# Fitting a nanobody to the loops of a Pseudomonas DUF2158 protein

A surface made largely of loops is an awkward thing to grip. This site, on a DUF2158 domain-containing protein from Pseudomonas, mixes greasy side chains with lysines and with glycines that offer little but backbone. A binder has to cover the nonpolar parts without stranding polar groups that would otherwise bond to water.

The target sequence: MNRKFKKGDVVTFVKGQVVRKSKSGKVVNDGQQMTVGDPGPINLGGHVGAVHLPDNFVDMVGCTWTDTNGKRALAKFLESELHLSSV

The starting nanobody (VHH): QVQLQESGGGLVQPGGSLRLSCAASGSIFSINIYGWYRQAPGKQREQVATIYGDGRTSYADSVKGRFTISRDNAKNTVYLQMNSLKPEDTAVYYCNAVYPDEDGGRGESWGQGTQVTVSS

Every structure here is a model, and every gain, loss or tie is a computed estimate rather than a measurement. Residues are numbered sequentially along each chain, without an antibody numbering scheme.

In the starting design, the binder's CDR1 residues Phe29, Ile31 and Ile33 lay against a patch including the target's Leu44, Leu53, Val58 and Met60. Its framework residues Tyr37, Gln47 and Trp110 covered the target's Val48 and Val51, while CDR3 ran from the target's Leu44 loop to Ser22 and Lys23. A script chose the replacements, building each variant on the current lead, the best design up to that point.

## 1. Y52R and R106N

With Y52R and R106N, predicted binding was greatly weakened relative to the starting design. The binder's Tyr52, in CDR2, had only grazed the target, but Arg106, in CDR3, had hydrogen-bonded to the backbone of the target's Leu44, Gly45 and His47. Asparagine may be too short to reach those groups, although the variant yielded no reliable pose in which to check.

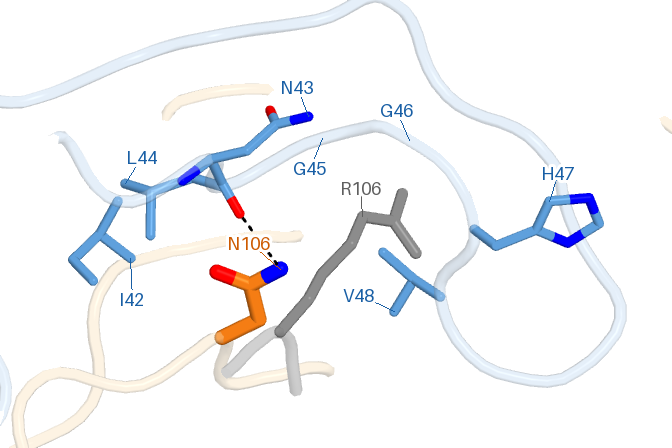
R106N beside the target's Leu44, Gly45 and His47, with the old side chain gray, the new one orange and target residues blue. In every panel, a dashed line is a polar contact in that particular model; the text goes by what most predictions agree on, which may be fewer bonds.

## 2. P100Y and D101E

Set against the current lead, the P100Y and D101E variant was predicted to bind far less well. In CDR3, Pro100 had rested on the target's Leu44 and Met60, while Asp101 brushed the target's Lys76. The new complex could not be placed with confidence. Losing proline's compact, rigid ring is a plausible cause, but the replacements were not separated.

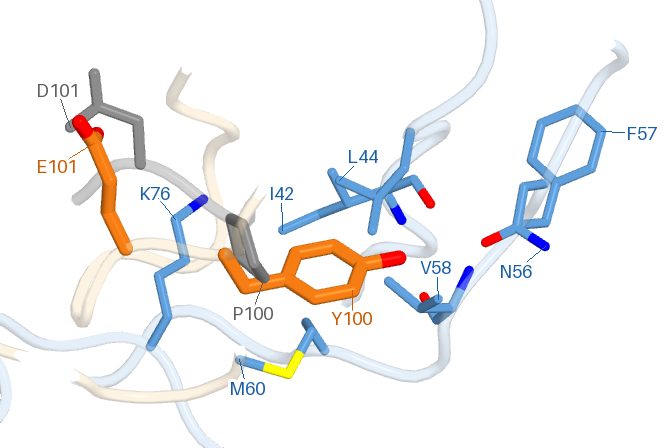
P100Y and D101E laid onto the earlier design's pose, near the target's Leu44, Met60 and Lys76.

## 3. I31L and Y52G

I31L and Y52G left the binder about equally potent in the prediction. Its Leu31 kept isoleucine's contact with the target's Val58 and added Leu78, while Gly52 remained marginal. The binder's Arg56 gained a hydrogen bond to the target's Asp55 backbone, but Phe29 lost the target's Met60. These shifts may have cancelled, and the lead stayed as it was.

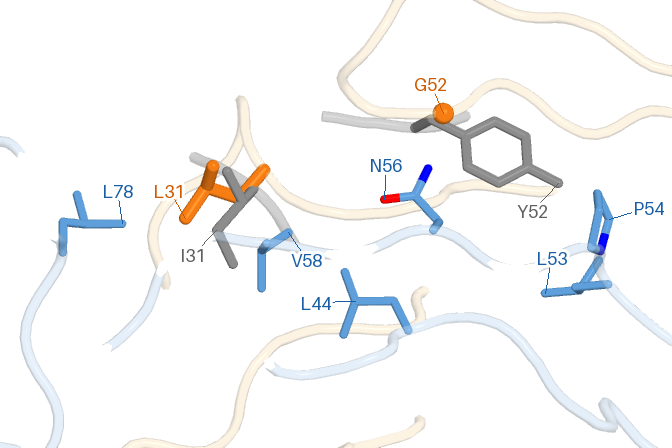
I31L and Y52G with the target's Pro54, Asn56, Val58 and Leu78.

## 4. N96I and R106K

N96I with R106K was expected to make binding much weaker. The binder's Asn96, at the base of CDR3, had only skimmed the target's Val48. Lys106 preserved the positive charge, but an amine cannot spread hydrogen bonds along a backbone as arginine's broad guanidinium can. That explanation remained an inference, since no dependable pose emerged and Ile96 could have contributed.

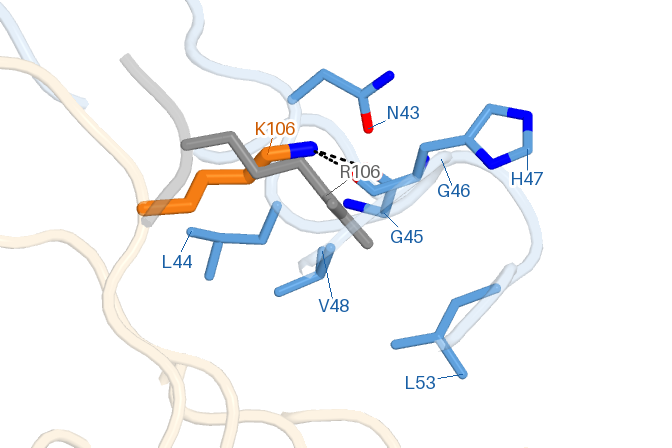
R106K beside the target's Leu44, Gly45, Gly46 and His47.

## 5. I33F

With I33F in place, predicted binding fell. The binder's Ile33 had nestled among the target's Leu44, Leu53 and Asn56. Phenylalanine is also hydrophobic, so its larger, flatter shape was the likely problem, though the model was too uncertain to show a clash.

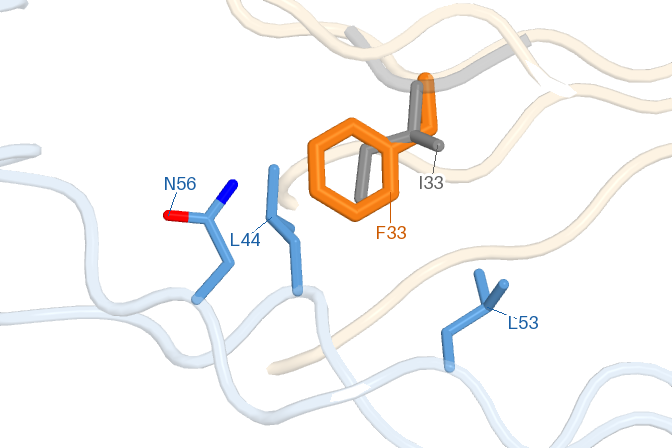
I33F among the target's Leu44, Leu53 and Asn56.

## 6. F29W

Introduced into CDR1, F29W gave a predicted affinity that was essentially conserved. The binder's Phe29 had leaned on the target's Met60, and tryptophan extended that contact to Arg20 and Leu78. There was evidently room for a larger ring, but the extra coverage brought no clear benefit, and it was not kept.

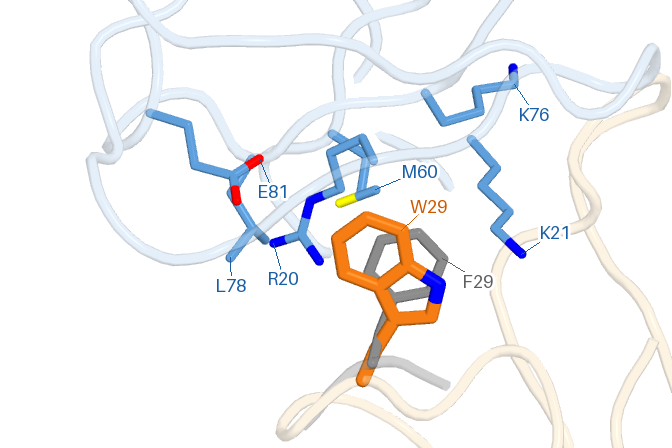
F29W near the target's Arg20, Met60 and Leu78.

## 7. F29L and D101S

For F29L with D101S, the computed verdict was little change from the current lead. The binder's Leu29 still met the target's Met60, and Ser101, like the aspartate, hardly reached the target's Lys76. Neither an aromatic ring at 29 nor a charge at 101 seemed essential. The starting design remained the lead.

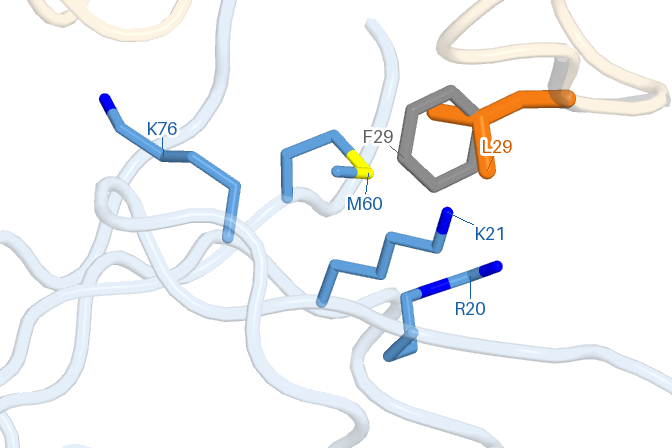
F29L near the target's Arg20, Lys21, Met60 and Lys76.

## 8. V98P and P100D

The V98P and P100D variant proved far inferior to the current lead in modelled binding. Both original CDR3 residues had touched the target's Leu44. Proline at 98 could distort the binder's backbone, and aspartate at 100 would bring a charge to a greasy surface. With no trustworthy pose, either or both could have been responsible.

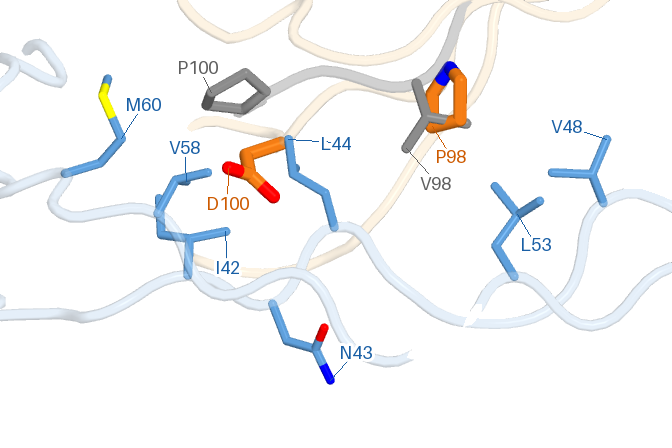
V98P and P100D laid onto the earlier design's pose, near the target's Ile42, Leu44 and Met60.

## 9. Y52A

Y52A appeared to leave predicted binding about as strong as before. The binder's tyrosine had lightly brushed the target's Leu53, Pro54 and Asn56, and alanine kept only a faint contact with Asn56. Meanwhile, the target's Met60 changed partners from the binder's Phe29 to Ile31. The ring at 52 seemed dispensable in this design, but its removal was not carried forward.

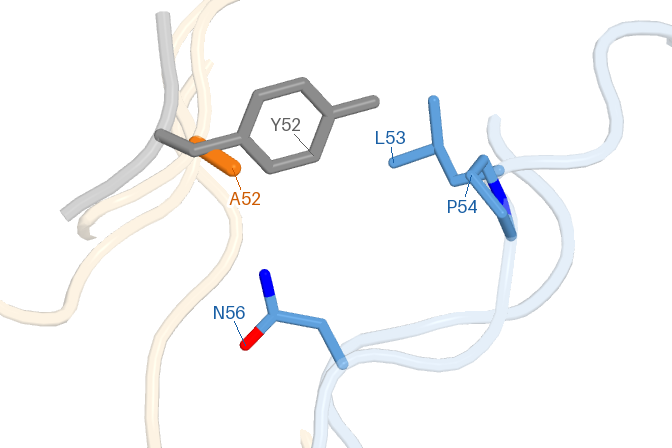
Y52A beside the target's Leu53, Pro54 and Asn56.

## 10. G105W and R106L

There was reason to expect that G105W with R106L would weaken binding sharply. Tryptophan added bulk where the binder's Gly105 had just grazed the target's Ile42, and leucine's side chain could supply none of Arg106's hydrogen bonds. The binding geometry was unresolved, but the result again fit a need for arginine at 106.

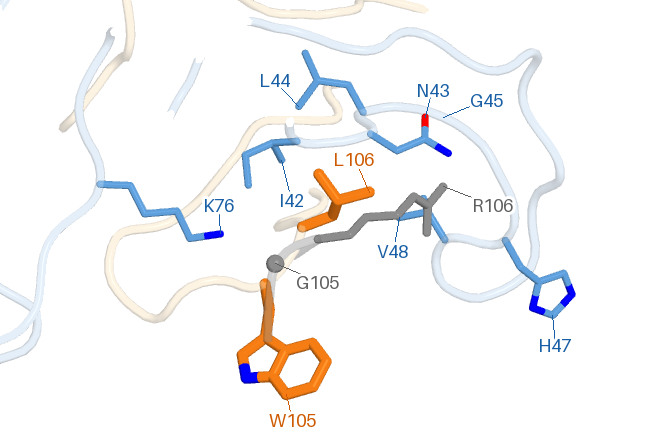
G105W and R106L near the target's Ile42, Leu44, Gly45 and His47.

## 11. G53L and G105E

With G53L and G105E in place, predicted binding rose. The binder's position 53, in CDR2, had no lasting target contact before or after, whereas Glu105 formed a salt bridge to the target's Lys76 that glycine could not offer.

The binder's Asn32, Tyr52 and Pro100 also gained contacts with the target's Leu44, Pro54 and Ile42, respectively, while Ile31 lost Val58 and Arg106 lost Gly46. The charge pair was the most direct explanation, but neither replacement was tested alone. Both passed into the new lead.

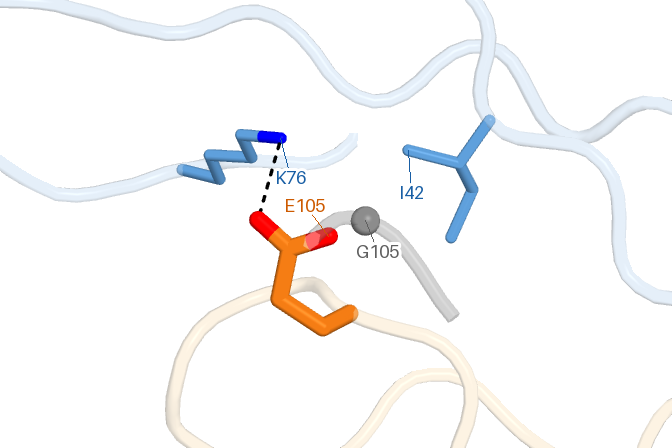
G105E with the target's Ile42 and Lys76.

## 12. F29Y and G104V

Introduced together, F29Y and G104V severely compromised predicted affinity. In the current lead, the binder's Phe29 lay against the target's Met60 and Leu78, and Gly104 passed close to the target's Ile42, Met60 and Lys76. No credible pose was found. Position 29 had earlier tolerated other sizes, so suspicion fell on valine crowding or stiffening CDR3, though tyrosine's hydroxyl could not be excluded.

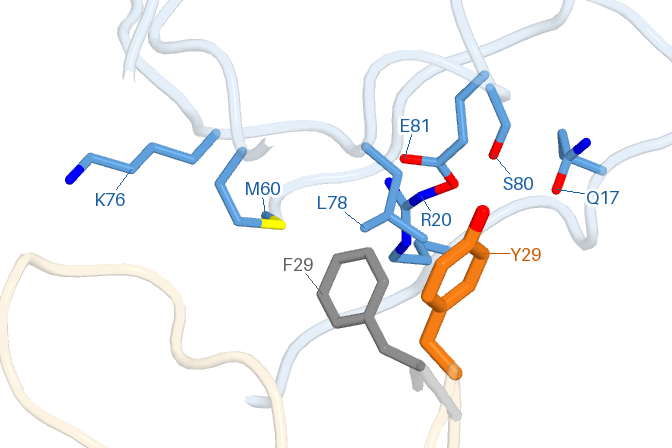
F29Y laid onto the earlier design's pose, near the target's Arg20, Met60 and Leu78.

## 13. N32R and P100T

For N32R with P100T, the prediction was a large loss relative to the current lead. The binder's Arg32 gave up asparagine's contact with the target's Leu44, instead touching Leu53 and hydrogen-bonding to the Pro54 backbone. Its Thr100 kept the target's Leu44 but lost Ile42 and Met60.

The whole pose shifted. The binder's Phe29 moved from the target's Met60 and Leu78 to Leu44 and Val58, and Ile33 lost Leu44. The new contacts apparently could not make up for the disturbed hydrophobic fit.

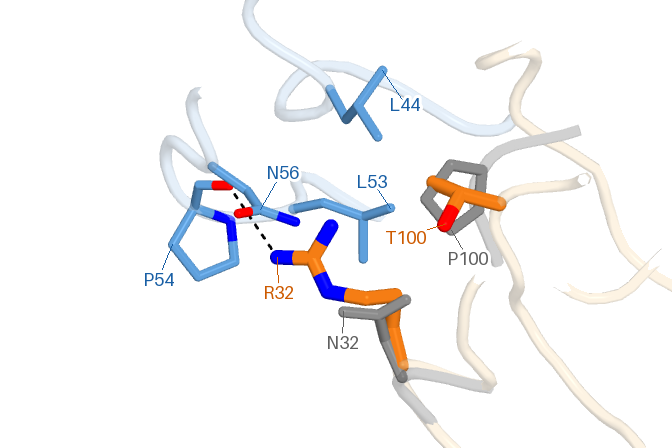
N32R and P100T, with the old binder laid onto the new pose, near the target's Leu44, Leu53 and Pro54.

## 14. Y34M

The Y34M variant was computed to bind better than the current lead. Neither tyrosine nor methionine at this CDR1 position made steady contact with the target. The gains appeared in CDR3, where Asp103 hydrogen-bonded to the target's Lys23 backbone and paired backbone to backbone with Lys76, and Glu105 settled against that same Lys76.

Methionine may have changed the binder's internal packing and so the seating of CDR3, but the contacts did not reveal how. This variant became the lead.

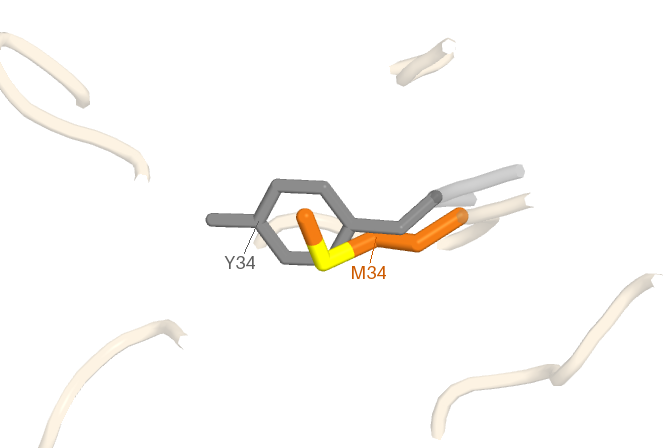
Y34M, with no target residue close enough to be drawn.

## 15. P100M

P100M rendered the binder much less potent in the prediction. Its Met100 retained the target's Leu44 and Met60 but lost Ile42. The binder's Tyr52 gained contact with the target's Asn56, but Phe29 lost Met60, Glu105 packed less closely with Lys76, and Arg106 lost its hydrogen bond to Gly45.

This lone replacement showed that hydrophobicity was not enough. Proline probably held CDR3 in shape for its neighbors, which would also fit the losses in the variants carrying tyrosine, aspartate or threonine here.

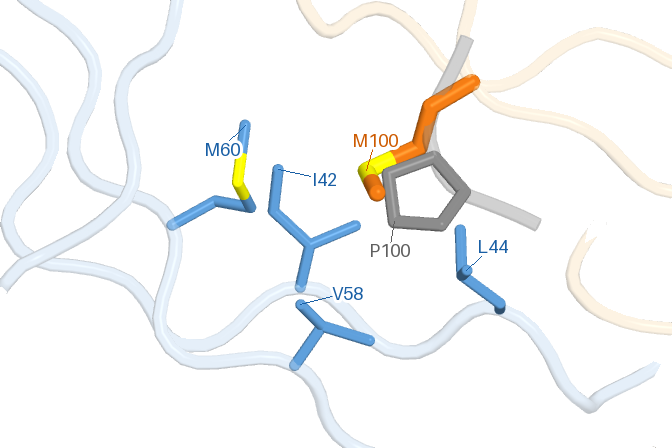
P100M among the target's Ile42, Leu44, Val58 and Met60.

## 16. D103E and R106F

D103E with R106F was expected to make binding far weaker. Glutamate lengthened the binder's Asp103 side chain, which had fitted against the target's Lys23, and phenylalanine removed the group that bonded to the target's Leu44 loop. Either could have mattered, and the model settled on no convincing arrangement.

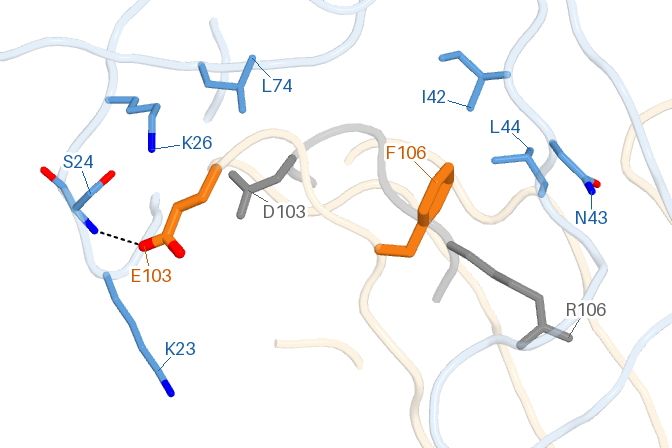
D103E and R106F near the target's Lys23, Ile42 and Leu44.

## The resulting design

The best design overall was variant 14, carrying Y34M, G53L and G105E. It was predicted to bind far better than the start, with moderate confidence in the modelled interface.

Its sequence: QVQLQESGGGLVQPGGSLRLSCAASGSIFSINIMGWYRQAPGKQREQVATIYLDGRTSYADSVKGRFTISRDNAKNTVYLQMNSLKPEDTAVYYCNAVYPDEDGERGESWGQGTQVTVSS

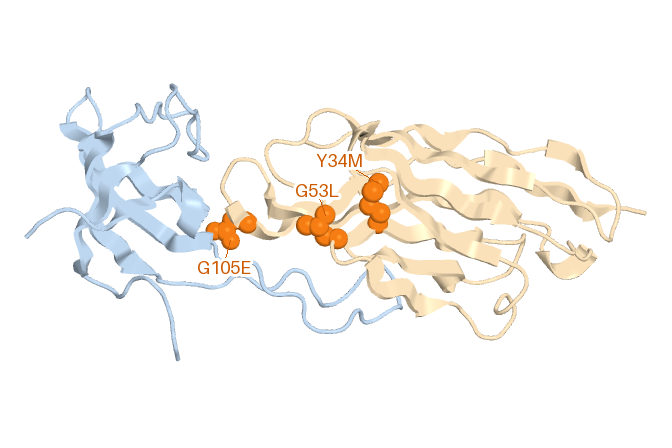
The whole final complex, with the target pale blue, the binder pale orange and side chains that differ from the start as orange spheres.

## What this target wants

The predictions favor a close nonpolar fit around the target's Leu44, which met the binder's Asn32, Ile33, Val98 and Pro100. Isoleucine was preferred to phenylalanine at 33, and proline to everything tried at 100. Position 29, beside the target's Met60, accepted hydrophobic side chains of several sizes. The binder's Tyr37, Gln47, Glu108 and Trp110 covered the target's Val48 and Val51, but were never varied.

Around that core, the models favor arginine at the binder's 106 for the backbone of the target's Leu44 loop, aspartate at 103 for the Lys23 backbone, and glutamate at 105 for the charge on Lys76. These preferences rest on contacts and paired replacements, whereas methionine at 34 helped on its own, apparently indirectly.

The predictions argue against enlarging the binder's Ile33, replacing Pro100 or giving up Arg106, even for lysine, and they suggest caution about bulk at Gly104. Extra contacts at the edge, such as those of Trp29, earned little, so the favored approach is to preserve the shape of CDR3 and match its polar groups to nearby backbone and charge.